The starting design was a 70-residue minibinder, built from a helix and several strands, and the predictions could not seat it on its target with any confidence. That target was DrrA, the daunorubicin/doxorubicin resistance ATP-binding protein.

Target sequence: MAHDPEPRDQFPPATPGTTGALDAPGHPEASAPTAPVLAPAAPPAPATQGPAAPALSVRGLWKKFGEKIAVAGIDLDVPAGSFYGLVGPNGAGKTTALSMATGLLRPDFGTVHVHGLDLWANPLEGKRMLGILPDGVRLFDRLTGAQLITYAGLLRGMDRQTVAERTADLLEALGLAADANTFVVDYSAGMTKKIALASALIHAPSLLVLDEPFEAVDPVSAANIREILNGYVASGGTVIVSSHVMDLVQRMCDHVAVIAGGHVLAAGTVDEVRAGQSLEDRFVDLVGGRHTTEGLSWLRTS

Starting binder: MKITVEVENDDDFYEKLAEKLGKILYENGLLPIYMEEGEEGDTTILKLIVAKDGDPEDSKIVEVKVKREE

This is the structural model for those sequences.
Amino acid sequence: MAHDPEPRDQFPPATPGTTGALDAPGHPEASAPTAPVLAPAAPPAPATQGPAAPALSVRGLWKKFGEKIAVAGIDLDVPAGSFYGLVGPNGAGKTTALSMATGLLRPDFGTVHVHGLDLWANPLEGKRMLGILPDGVRLFDRLTGAQLITYAGLLRGMDRQTVAERTADLLEALGLAADANTFVVDYSAGMTKKIALASALIHAPSLLVLDEPFEAVDPVSAANIREILNGYVASGGTVIVSSHVMDLVQRMCDHVAVIAGGHVLAAGTVDEVRAGQSLEDRFVDLVGGRHTTEGLSWLRTS
Amino acid sequence: MKITVEVENDDDFYEKLAEKLGKILYENGLLPIYMEEGEEGDTTILKLIVAKDGDPEDSKIVEVKVKREE
């Protein structure tokens, strides 16, 4: 591993075409063309034969814990530039699949590619392209919001000037500038989720993976997070969100995969998967159909 | 592994510490996956779990004890 060929900074901002999606107006970032494998300014994979390479490609992904098969042979492609929903009931394998797809949990079988790079063969380089908001991440309670984002960048080896500029931009975009010097332990659940998202974004990943990012978040914070994510995608980023809330995914995502029992039951654009129904109704049909209410006829009042 | 870092005790002490530590971790392929802060008397303890080459199954604990001189 020689030097990062990017001349000014091994960790440039997100893609050179990143607009102000993640920050206030006045997006000053210049395009930083690069060939380096360490700090891509744009999706690193050149176009392959046929459609552009997916931001995430998973093949035969499989994981067993003791007697339980948590993920049972998942294939999935997440198009670059998409806002992709992964939906299913709790216990369906969503968190396990995302943990394996982000290099947090080694699969028993299968492969994972991030923008064409085999993640488990190149985990350090692959993870530098990823921003991850896992379920249950621990934050430093005794750091201020500004310190937490700053340290996330510095501990990744980013230069201080870039970290300072991006920290300010992230705090402003998330509506946390006035609370920047408040300790994270004193944040609301919505503020905590926002600062965790900022920490996942500081290094300008090309793929952002969020596990239940809206769980227990107040509506105002959820709207602000959604706005940031939409801007990130509009600027060329790719987002994967897991959720058990079908209406949210239908409103927010352009693609969706339905997971149950460790399997992908359907995947594609939201319109393709919902097939003329609400995504919620389609999901019920896919995961086992409707139960008879014959044994509950006593609930009828007439 | 033992890492020694000298940092001036000024207003940006923790930022300078994080920057120096981050470069060392980066140069050694050690990816921080978890961080925890605590205190023991006048000593701040930063506990990091780092993944060697990004592999979570090859993780190590890095404990940084910080004592700022009066």
């Amino acid at each position: 591993m020689a030097h990062d060929p990017e001349p000014r900074d091994q960790f440039p901002p997100a893609t050179p075409g990143t607009t102000g999606a993640l920050d206030a107006p006045g997006h000053p970032e210049a395009s930083a063309p690069t060939a380096p494998v360490l700090a891509p300014a744009a999706p690193p994979a050149p176009a392959t034969q046929g459609p552009a390479a997916p931001a995430l490609s998973v093949r035969g992904l499989w994981k067993k814990f003791g007697e339980k098969i948590a993920v049972a042979g998942i294939d999935l492609d997440v198009p670059a530039g998409s806002f992709y929903g992964l939906v299913g009931p709790n216990g369906a394998g969503k968190t396990t699949a995302l943990s394996m797809a982000t290099g947090l949990l080694r699969p028993d079988f299968g492969t994972v590619h991030v923008h064409g790079l085999d993640l488990w063969a190149n985990p350090l380089e692959g993870k530098r392209m990823l921003g991850i908001l896992p379920d249950g991440v621990r934050l430093f309670d005794r750091l201020t919001g500004a310190q937490l984002i700053t340290y996330a960048g510095l501990l990744r080896g980013m230069d201080r000037q870039t970290v300072a500029e991006r920290t300010a931009d992230l705090l402003e975009a998330l509506g946390l500038a006035a609370d920047a010097n408040t300790f994270v332990v004193d944040y609301s659940a919505g503020m905590t989720k926002k600062i965790a998202l900022a920490s996942a974004l500081i290094h300008a990943p090309s793929l952002l993976v969020l596990d239940e990012p809206f769980e227990a978040v107040d509506p105002v914070s959820a709207a602000n997070i959604r706005e940031i994510l939409n801007g990130y995608v509009a600027s060329g980023g790719t987002v994967i969100v897991s959720s058990h809330v079908m209406d949210l995914v239908q409103r927010m995502c352009d693609h969706v995969a339905v997971i149950a029992g460790g399997h992908v039951l359907a995947a594609g654009t939201v319109d393709e998967v919902r097939a003329g129904q609400s995504l919620e109704d389609r999901f019920v049909d896919l995961v086992g159909g409707r139960h008879t209410t014959e044994g509950l006829s006593w609930l009828r009042t007439s | 592994m033992k890492i020694t870092v000298e940092v001036e005790n000024d207003d940006d002490f923790y930022e300078k510490l994080a920057e120096k530590l981050g470069k060392i971790l980066y140069e050694n392929g050690l990816l921080p996956i978890y961080m925890e802060e605590g205190e023991e008397g006048d000593t701040t303890i930063l506990k990091l779990i780092v993944a060697k080459d990004g592999d979570p199954e090859d993780s190590k604990i890095v404990e940084v004890k910080v004592k700022r001189e009066e």

Every structure and change in binding described here was computed, not measured. Each mutant was built from and compared with the reference, meaning the best design up to that point. All substitutions were in the binder, and residues numbered above 70 belong to the target.

The first mutant changed proline 56 to asparagine, and it ranked better. The binder now had a credible placement, with the backbone of loop residue Asn56 hydrogen bonding to the target's Arg106. Because the bond involved the backbone, the benefit may have come from releasing proline's grip on the loop's shape more than from asparagine's side chain. This mutant became the reference.

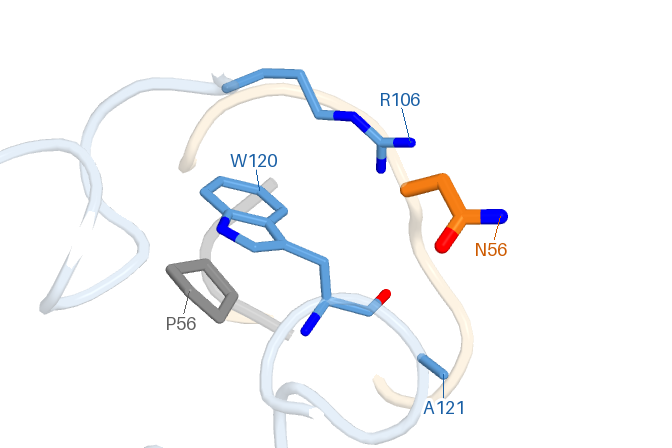
Proline 56 to asparagine, with the old binder overlaid on the new pose, the old side chain in gray, the new one in orange, and target residues Arg106, Trp120 and Ala121 in blue. In every panel, a dashed line is a polar contact in that particular model; the text follows the consensus of the predictions, so the two can differ.

Changing glutamate 19 to methionine and alanine 51 to tryptophan left the ranking about level. On the helix, Met19 still lay against the target's Leu154 and Arg160 but gave up the salt bridge to that arginine. On the third strand, Trp51 kept contact with Lys127, left Pro123 and hydrogen bonded to the Gly103 backbone. The binder shifted, and its Glu15 took up a bridge to Arg160 while its Ser59 lost hydrogen bonds. Gains and losses plausibly cancelled, and neither substitution was kept.

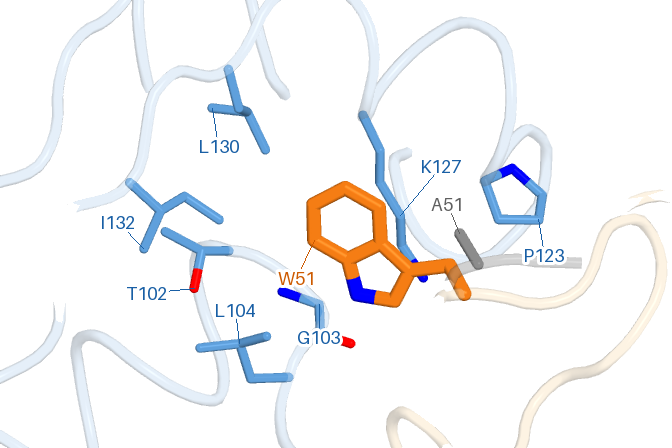
Alanine 51 to tryptophan, beside the target's Gly103, Pro123 and Lys127.

A mutant combining glutamate 19 to alanine with leucine 31 to asparagine ranked worse and was dropped. It could no longer be placed reliably. Glu19 had paired with the target's Arg160, while Leu31, on the second strand, had rested against Leu124, Lys127 and Arg128. Removing both a charge pair and a hydrophobic contact may have been too much, though their shares could not be separated.

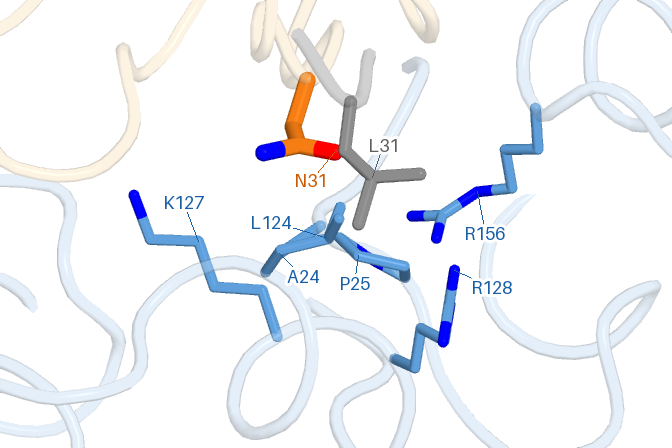
Leucine 31 to asparagine, with target residues Leu124, Lys127 and Arg128.

With leucine 31 to glutamine, glutamate 57 to leucine and aspartate 58 to asparagine, the design ranked worse, so the reference stood. Again no dependable pose emerged. Glu57 had only grazed the target, whereas Asp58 had hydrogen bonded to the Arg106 backbone. Both mutants that made position 31 polar lost their footing, suggesting a need for a hydrophobic side chain there, although neither tested it alone.

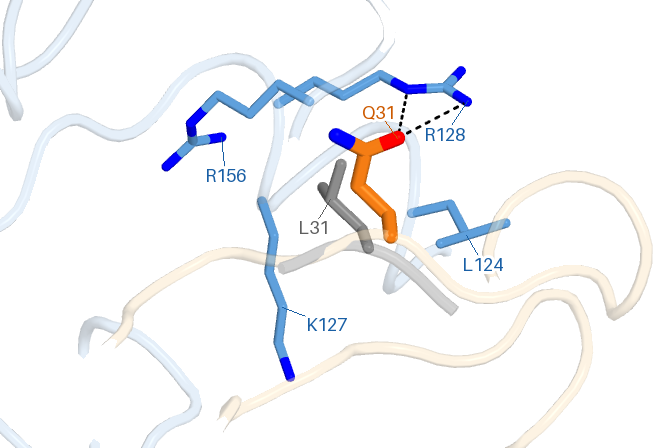
Leucine 31 to glutamine, near the target's Leu124, Lys127, Arg128 and Arg156.

Next came glutamate 37 to proline and leucine 46 to glutamine, which together ranked far better. Glu37 had hydrogen bonded to the backbone of the target's Asp141, but that put two negative charges close together. Pro37 instead nestled against Arg138, Leu139 and Phe140, with its backbone bonding to Arg138. On the third strand, Gln46 preserved leucine's contact with Phe140 and added packing and a hydrogen bond to Tyr151.

The binder moved, giving up a salt bridge and a hydrogen bond to Arg142 while its Gly41 paired backbone to backbone with Asp141. Relief of repulsion and a closer fit around Phe140 probably both helped. The pair was carried forward.

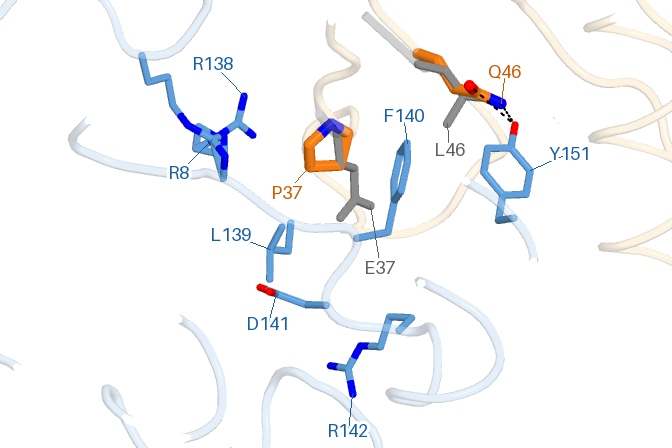
Glutamate 37 to proline and leucine 46 to glutamine, among the target's Arg138, Phe140, Asp141 and Tyr151.

The combination of glutamate 19 to aspartate, glutamate 40 to phenylalanine and glutamate 57 to aspartate ranked far worse and was discarded. The shorter Asp19 kept the salt bridge to the target's Arg160 but no longer packed against it or Leu154. Phe40 met Arg142, where glutamate had made no lasting contact, and position 57 stayed peripheral. Nearby, Gly41 lost its bond to Asp141 and Thr43 left Phe140, so a disturbed binder loop may have added to the cost of thinner helix packing.

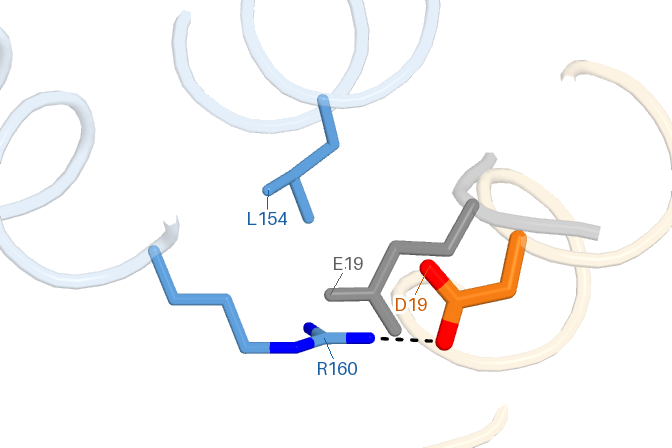
Glutamate 19 to aspartate, facing the target's Leu154 and Arg160.

Substituting leucine 21 to isoleucine, isoleucine 33 to valine and alanine 51 to serine made no real difference to the ranking. Ile21 still touched the target's Leu155. Val33 exchanged Lys127 for Ile132 and bonded through its backbone to Arg156, while Ser51 hydrogen bonded to Lys127. Lost backbone bonds at the binder's Pro37 and Gly41 may have offset these additions. The reference was unchanged.

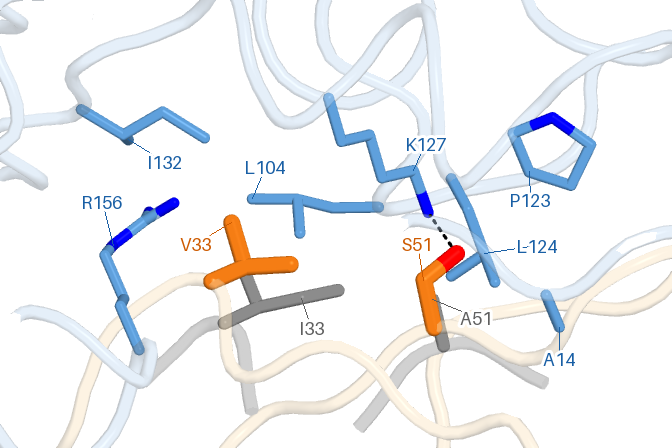
Isoleucine 33 to valine and alanine 51 to serine, with target residues Leu104, Lys127, Ile132 and Arg156.

On its own, glycine 38 to valine ranked worse. Either residue only brushed the target's Arg138, but with valine the binder shifted, Gly41 and Thr43 lost their holds on Asp141 and Phe140, and Glu39 approached the like-charged Asp141. Glycine permits backbone angles that branched valine resists, and this loop probably needed them. Gly38 stayed.

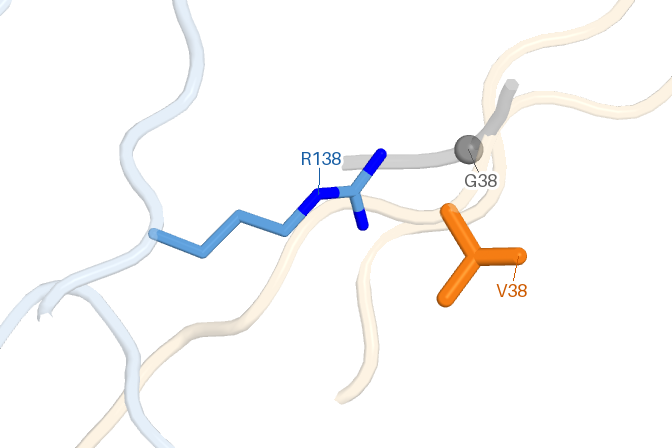
Glycine 38 to valine, next to the target's Arg138.

A mutant carrying alanine 18 to glycine, glycine 22 to serine and serine 59 to alanine ranked better. Gly22 had scarcely reached the target, but Ser22 packed against Leu155 and hydrogen bonded to the backbones of Leu155 and Gly157. A small hydroxyl suits such a spot, where a target helix ends and backbone groups can lack partners. Ala59 settled on Leu104 and made a backbone-to-backbone bond with it, while Gly18 surrendered most of alanine's packing on Tyr151 and Leu154. The contacts pointed to positions 22 and 59, without isolating either. All three substitutions entered the reference.

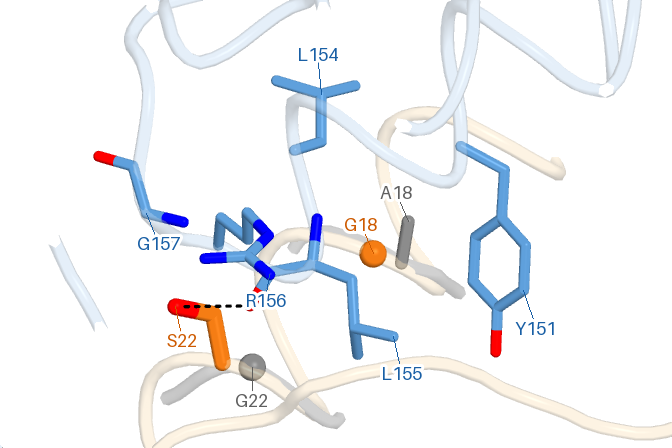
Glycine 22 to serine and alanine 18 to glycine, along the target's Tyr151, Leu154, Leu155 and Gly157.

After glutamate 57 to glycine and aspartate 58 to glutamate, the ranking was essentially unchanged. The Gly57 backbone bonded to the target's Lys127, but Glu58 leaned on Arg106 without aspartate's hydrogen bond, and Ala59 lost its bond to Leu104. It looked like an even trade within the loop, and it was not adopted.

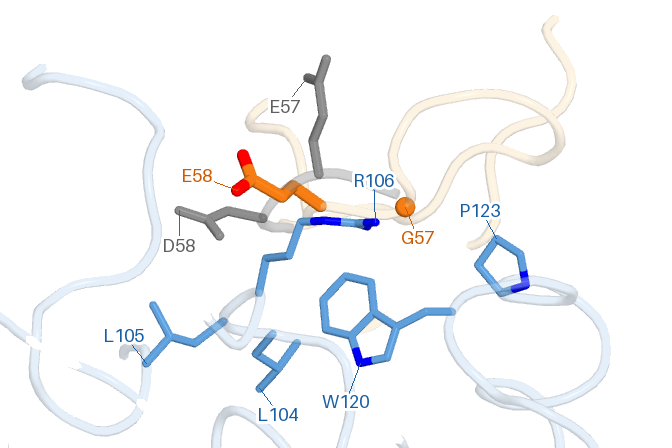
Aspartate 58 to glutamate and glutamate 57 to glycine, near target residues Leu104, Leu105, Arg106 and Trp120.

Together, glutamate 15 to tryptophan, threonine 43 to phenylalanine and aspartate 53 to valine ranked far worse. Each new side chain retained its predecessor's partners, and Trp15 even reached the target's Val163 and Ala164, so local contacts did not explain the fall. The binder did shift, separating its Leu21, Leu31 and Pro32 from Tyr151, Arg128 and Arg156, respectively. Added bulk, or the loss of an acid near Arg160, may have been responsible. None of the substitutions was retained.

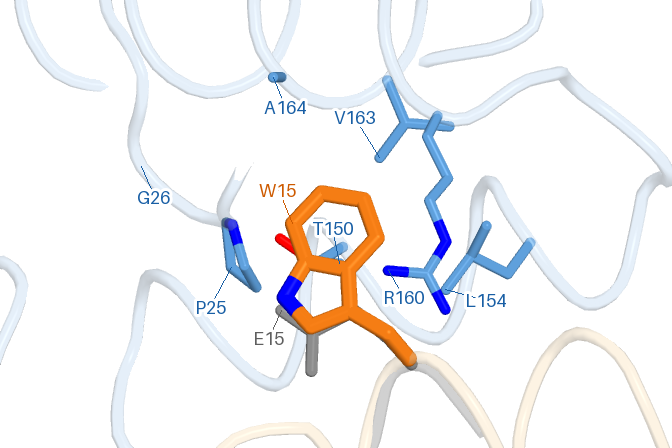
Glutamate 15 to tryptophan, with the old binder overlaid on the new pose, by the target's Thr150, Leu154, Arg160, Val163 and Ala164.

Another mutant brought glutamate 15 to lysine, glycine 41 to tyrosine and lysine 52 to leucine, and it ranked far worse. Lys15 packed much as glutamate had, but set a positive charge beside the target's Arg160. Tyr41 forfeited glycine's backbone bonds to Asp141 and Arg142, and the pose moved. Position 52 hardly touched the target either way, making repulsion and the lost loop bonds the likelier causes. The reference held.

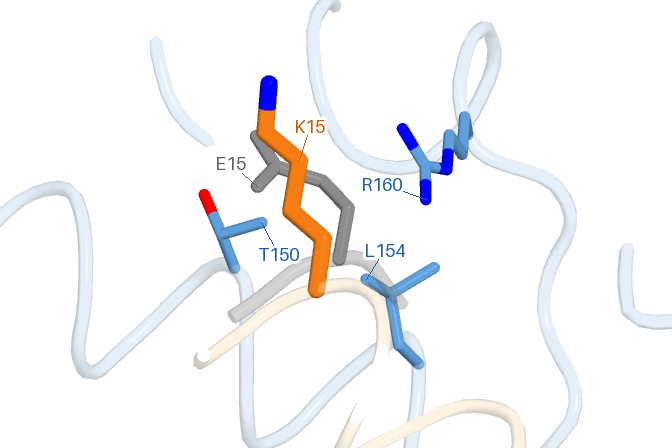
Glutamate 15 to lysine, with the target's Thr150, Leu154 and Arg160.

Changing methionine 35 to alanine, lysine 52 to valine and aspartate 53 to glutamate gave a design that ranked better. Ala35 kept contact with the target's Phe140 but no longer reached Tyr151 or Ala152, and Val52 and Glu53 made only glancing contacts. Elsewhere, the binder's Leu31 gained Pro123 and its Glu36 gained Val137, while other packing disappeared. These contacts offered no clear explanation, though a smaller residue at 35 may have eased the strand's fit. This became the reference.

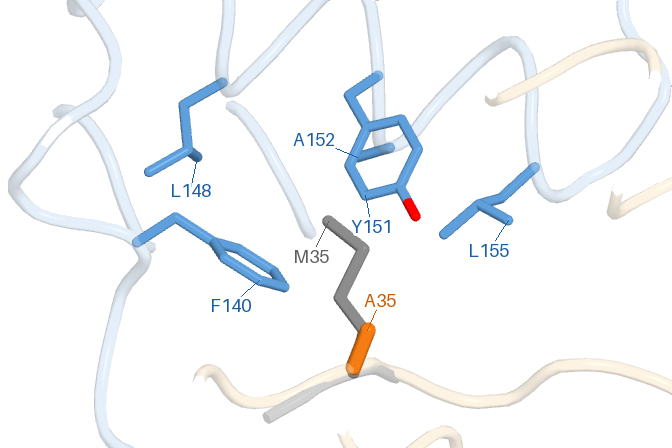
Methionine 35 to alanine, among target residues Phe140, Leu148, Tyr151 and Ala152.

The single substitution of glutamate 36 to isoleucine ranked about the same and was left behind. Glutamate had packed against the target's Val137, whereas isoleucine only skimmed Val137 and Phe140. The binder's Tyr34 also lost Val137, while Leu21 regained Tyr151. The charge at position 36 appeared to matter little.

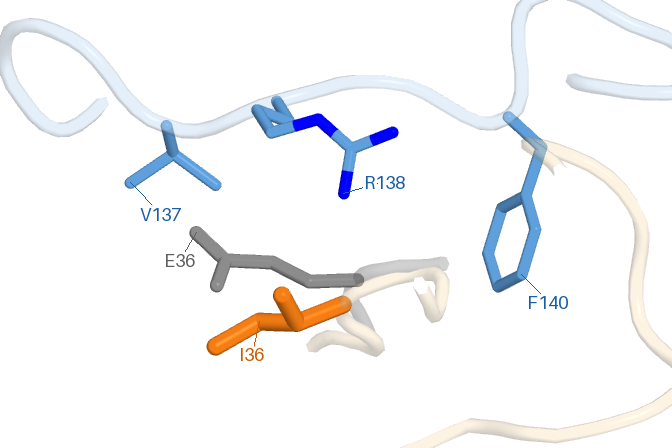
Glutamate 36 to isoleucine, beside the target's Val137, Arg138 and Phe140.

With aspartate 12 to glutamate, lysine 16 to tryptophan and glycine 18 to methionine, the mutant ranked far worse and was rejected. Its placement became uncertain. In the reference, Asp12 formed a salt bridge with the target's Arg160, Lys16 lay at the interface's edge, and Gly18 sat just off Tyr151, Leu154 and Leu155. Larger side chains may have crowded this helix face, but without a reliable pose that remained a guess.

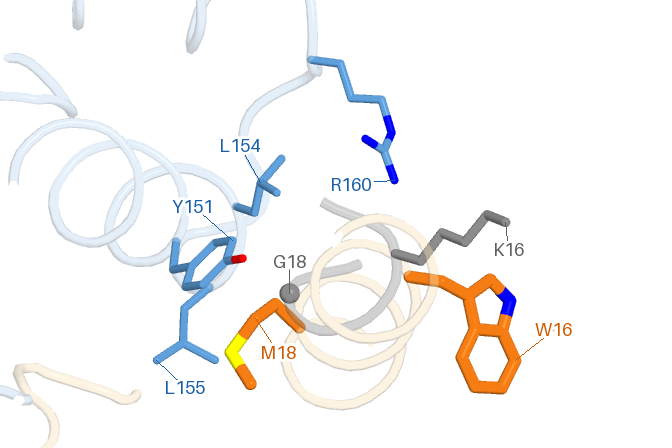
Glycine 18 to methionine and lysine 16 to tryptophan, near the target's Tyr151, Leu154, Leu155 and Arg160.

Reverting serine 22 to glycine and proline 37 to glutamate produced a mutant that ranked far worse. Gly22 lost serine's bonds to the target's backbone, and Glu37 once more brought its charge close to Asp141. As the binder shifted, Gly41 lost its bonds to Asp141 and Arg142. This supported the earlier readings of Ser22 and Pro37 without dividing the credit, and both were kept.

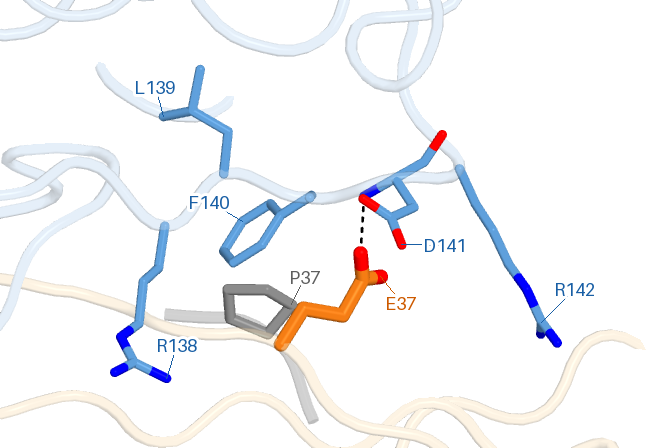
Proline 37 to glutamate, against target residues Arg138, Leu139, Phe140, Asp141 and Arg142.

The best design overall was the reference that emerged from the substitutions at positions 35, 52 and 53. It ranked far better than the start and had a confidently predicted interface. Its new residues were Gly18, Ser22, Ala35, Pro37, Gln46, Val52, Glu53, Asn56 and Ala59.

Final binder: MKITVEVENDDDFYEKLGEKLSKILYENGLLPIYAEPGEEGDTTIQKLIVAVEGDNEDAKIVEVKVKREE

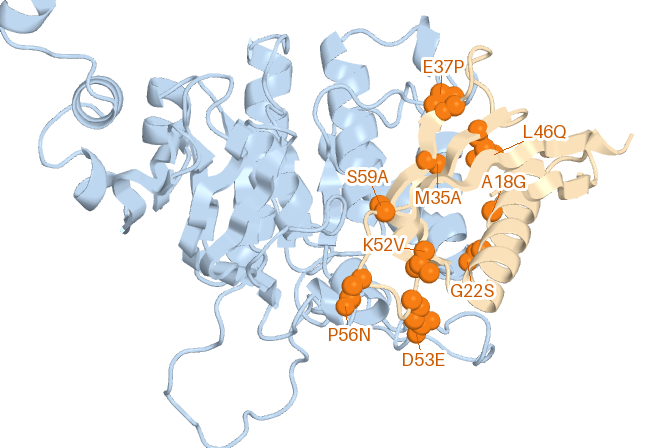
The whole final complex, with the target in pale blue, the binder in pale orange and side chains that differ from the start as orange spheres.

The predictions favored a binder that closely followed the target's loop from Arg138 to Arg142. That meant proline at 37, glycines at 38 and 41 for a close backbone approach, and modest side chains around Phe140: Ala35, Thr43 and a Gln46 that could also hydrogen bond to Tyr151. On the binder's helix, they favored acids at 12, 15 and 19 around the target's Arg160, a small residue at 18, an aliphatic one at 21 against Leu155, and serine at 22 to meet the target's backbone. Hydrophobic residues at 31, 33 and 34 covered the target's Leu124 and Leu104, while Asn56, Asp58 and Ala59 held the stretch from Leu104 to Arg106.

The designs that ranked worse suggested avoiding negative charge near the target's Asp141, positive charge near its Arg160, a polar residue at binder position 31, and bulk on the helix face or in the loop from 38 to 43. Most of these lessons came from grouped substitutions, but across them the predictions favored matched charges and backbone hydrogen bonds over larger side chains.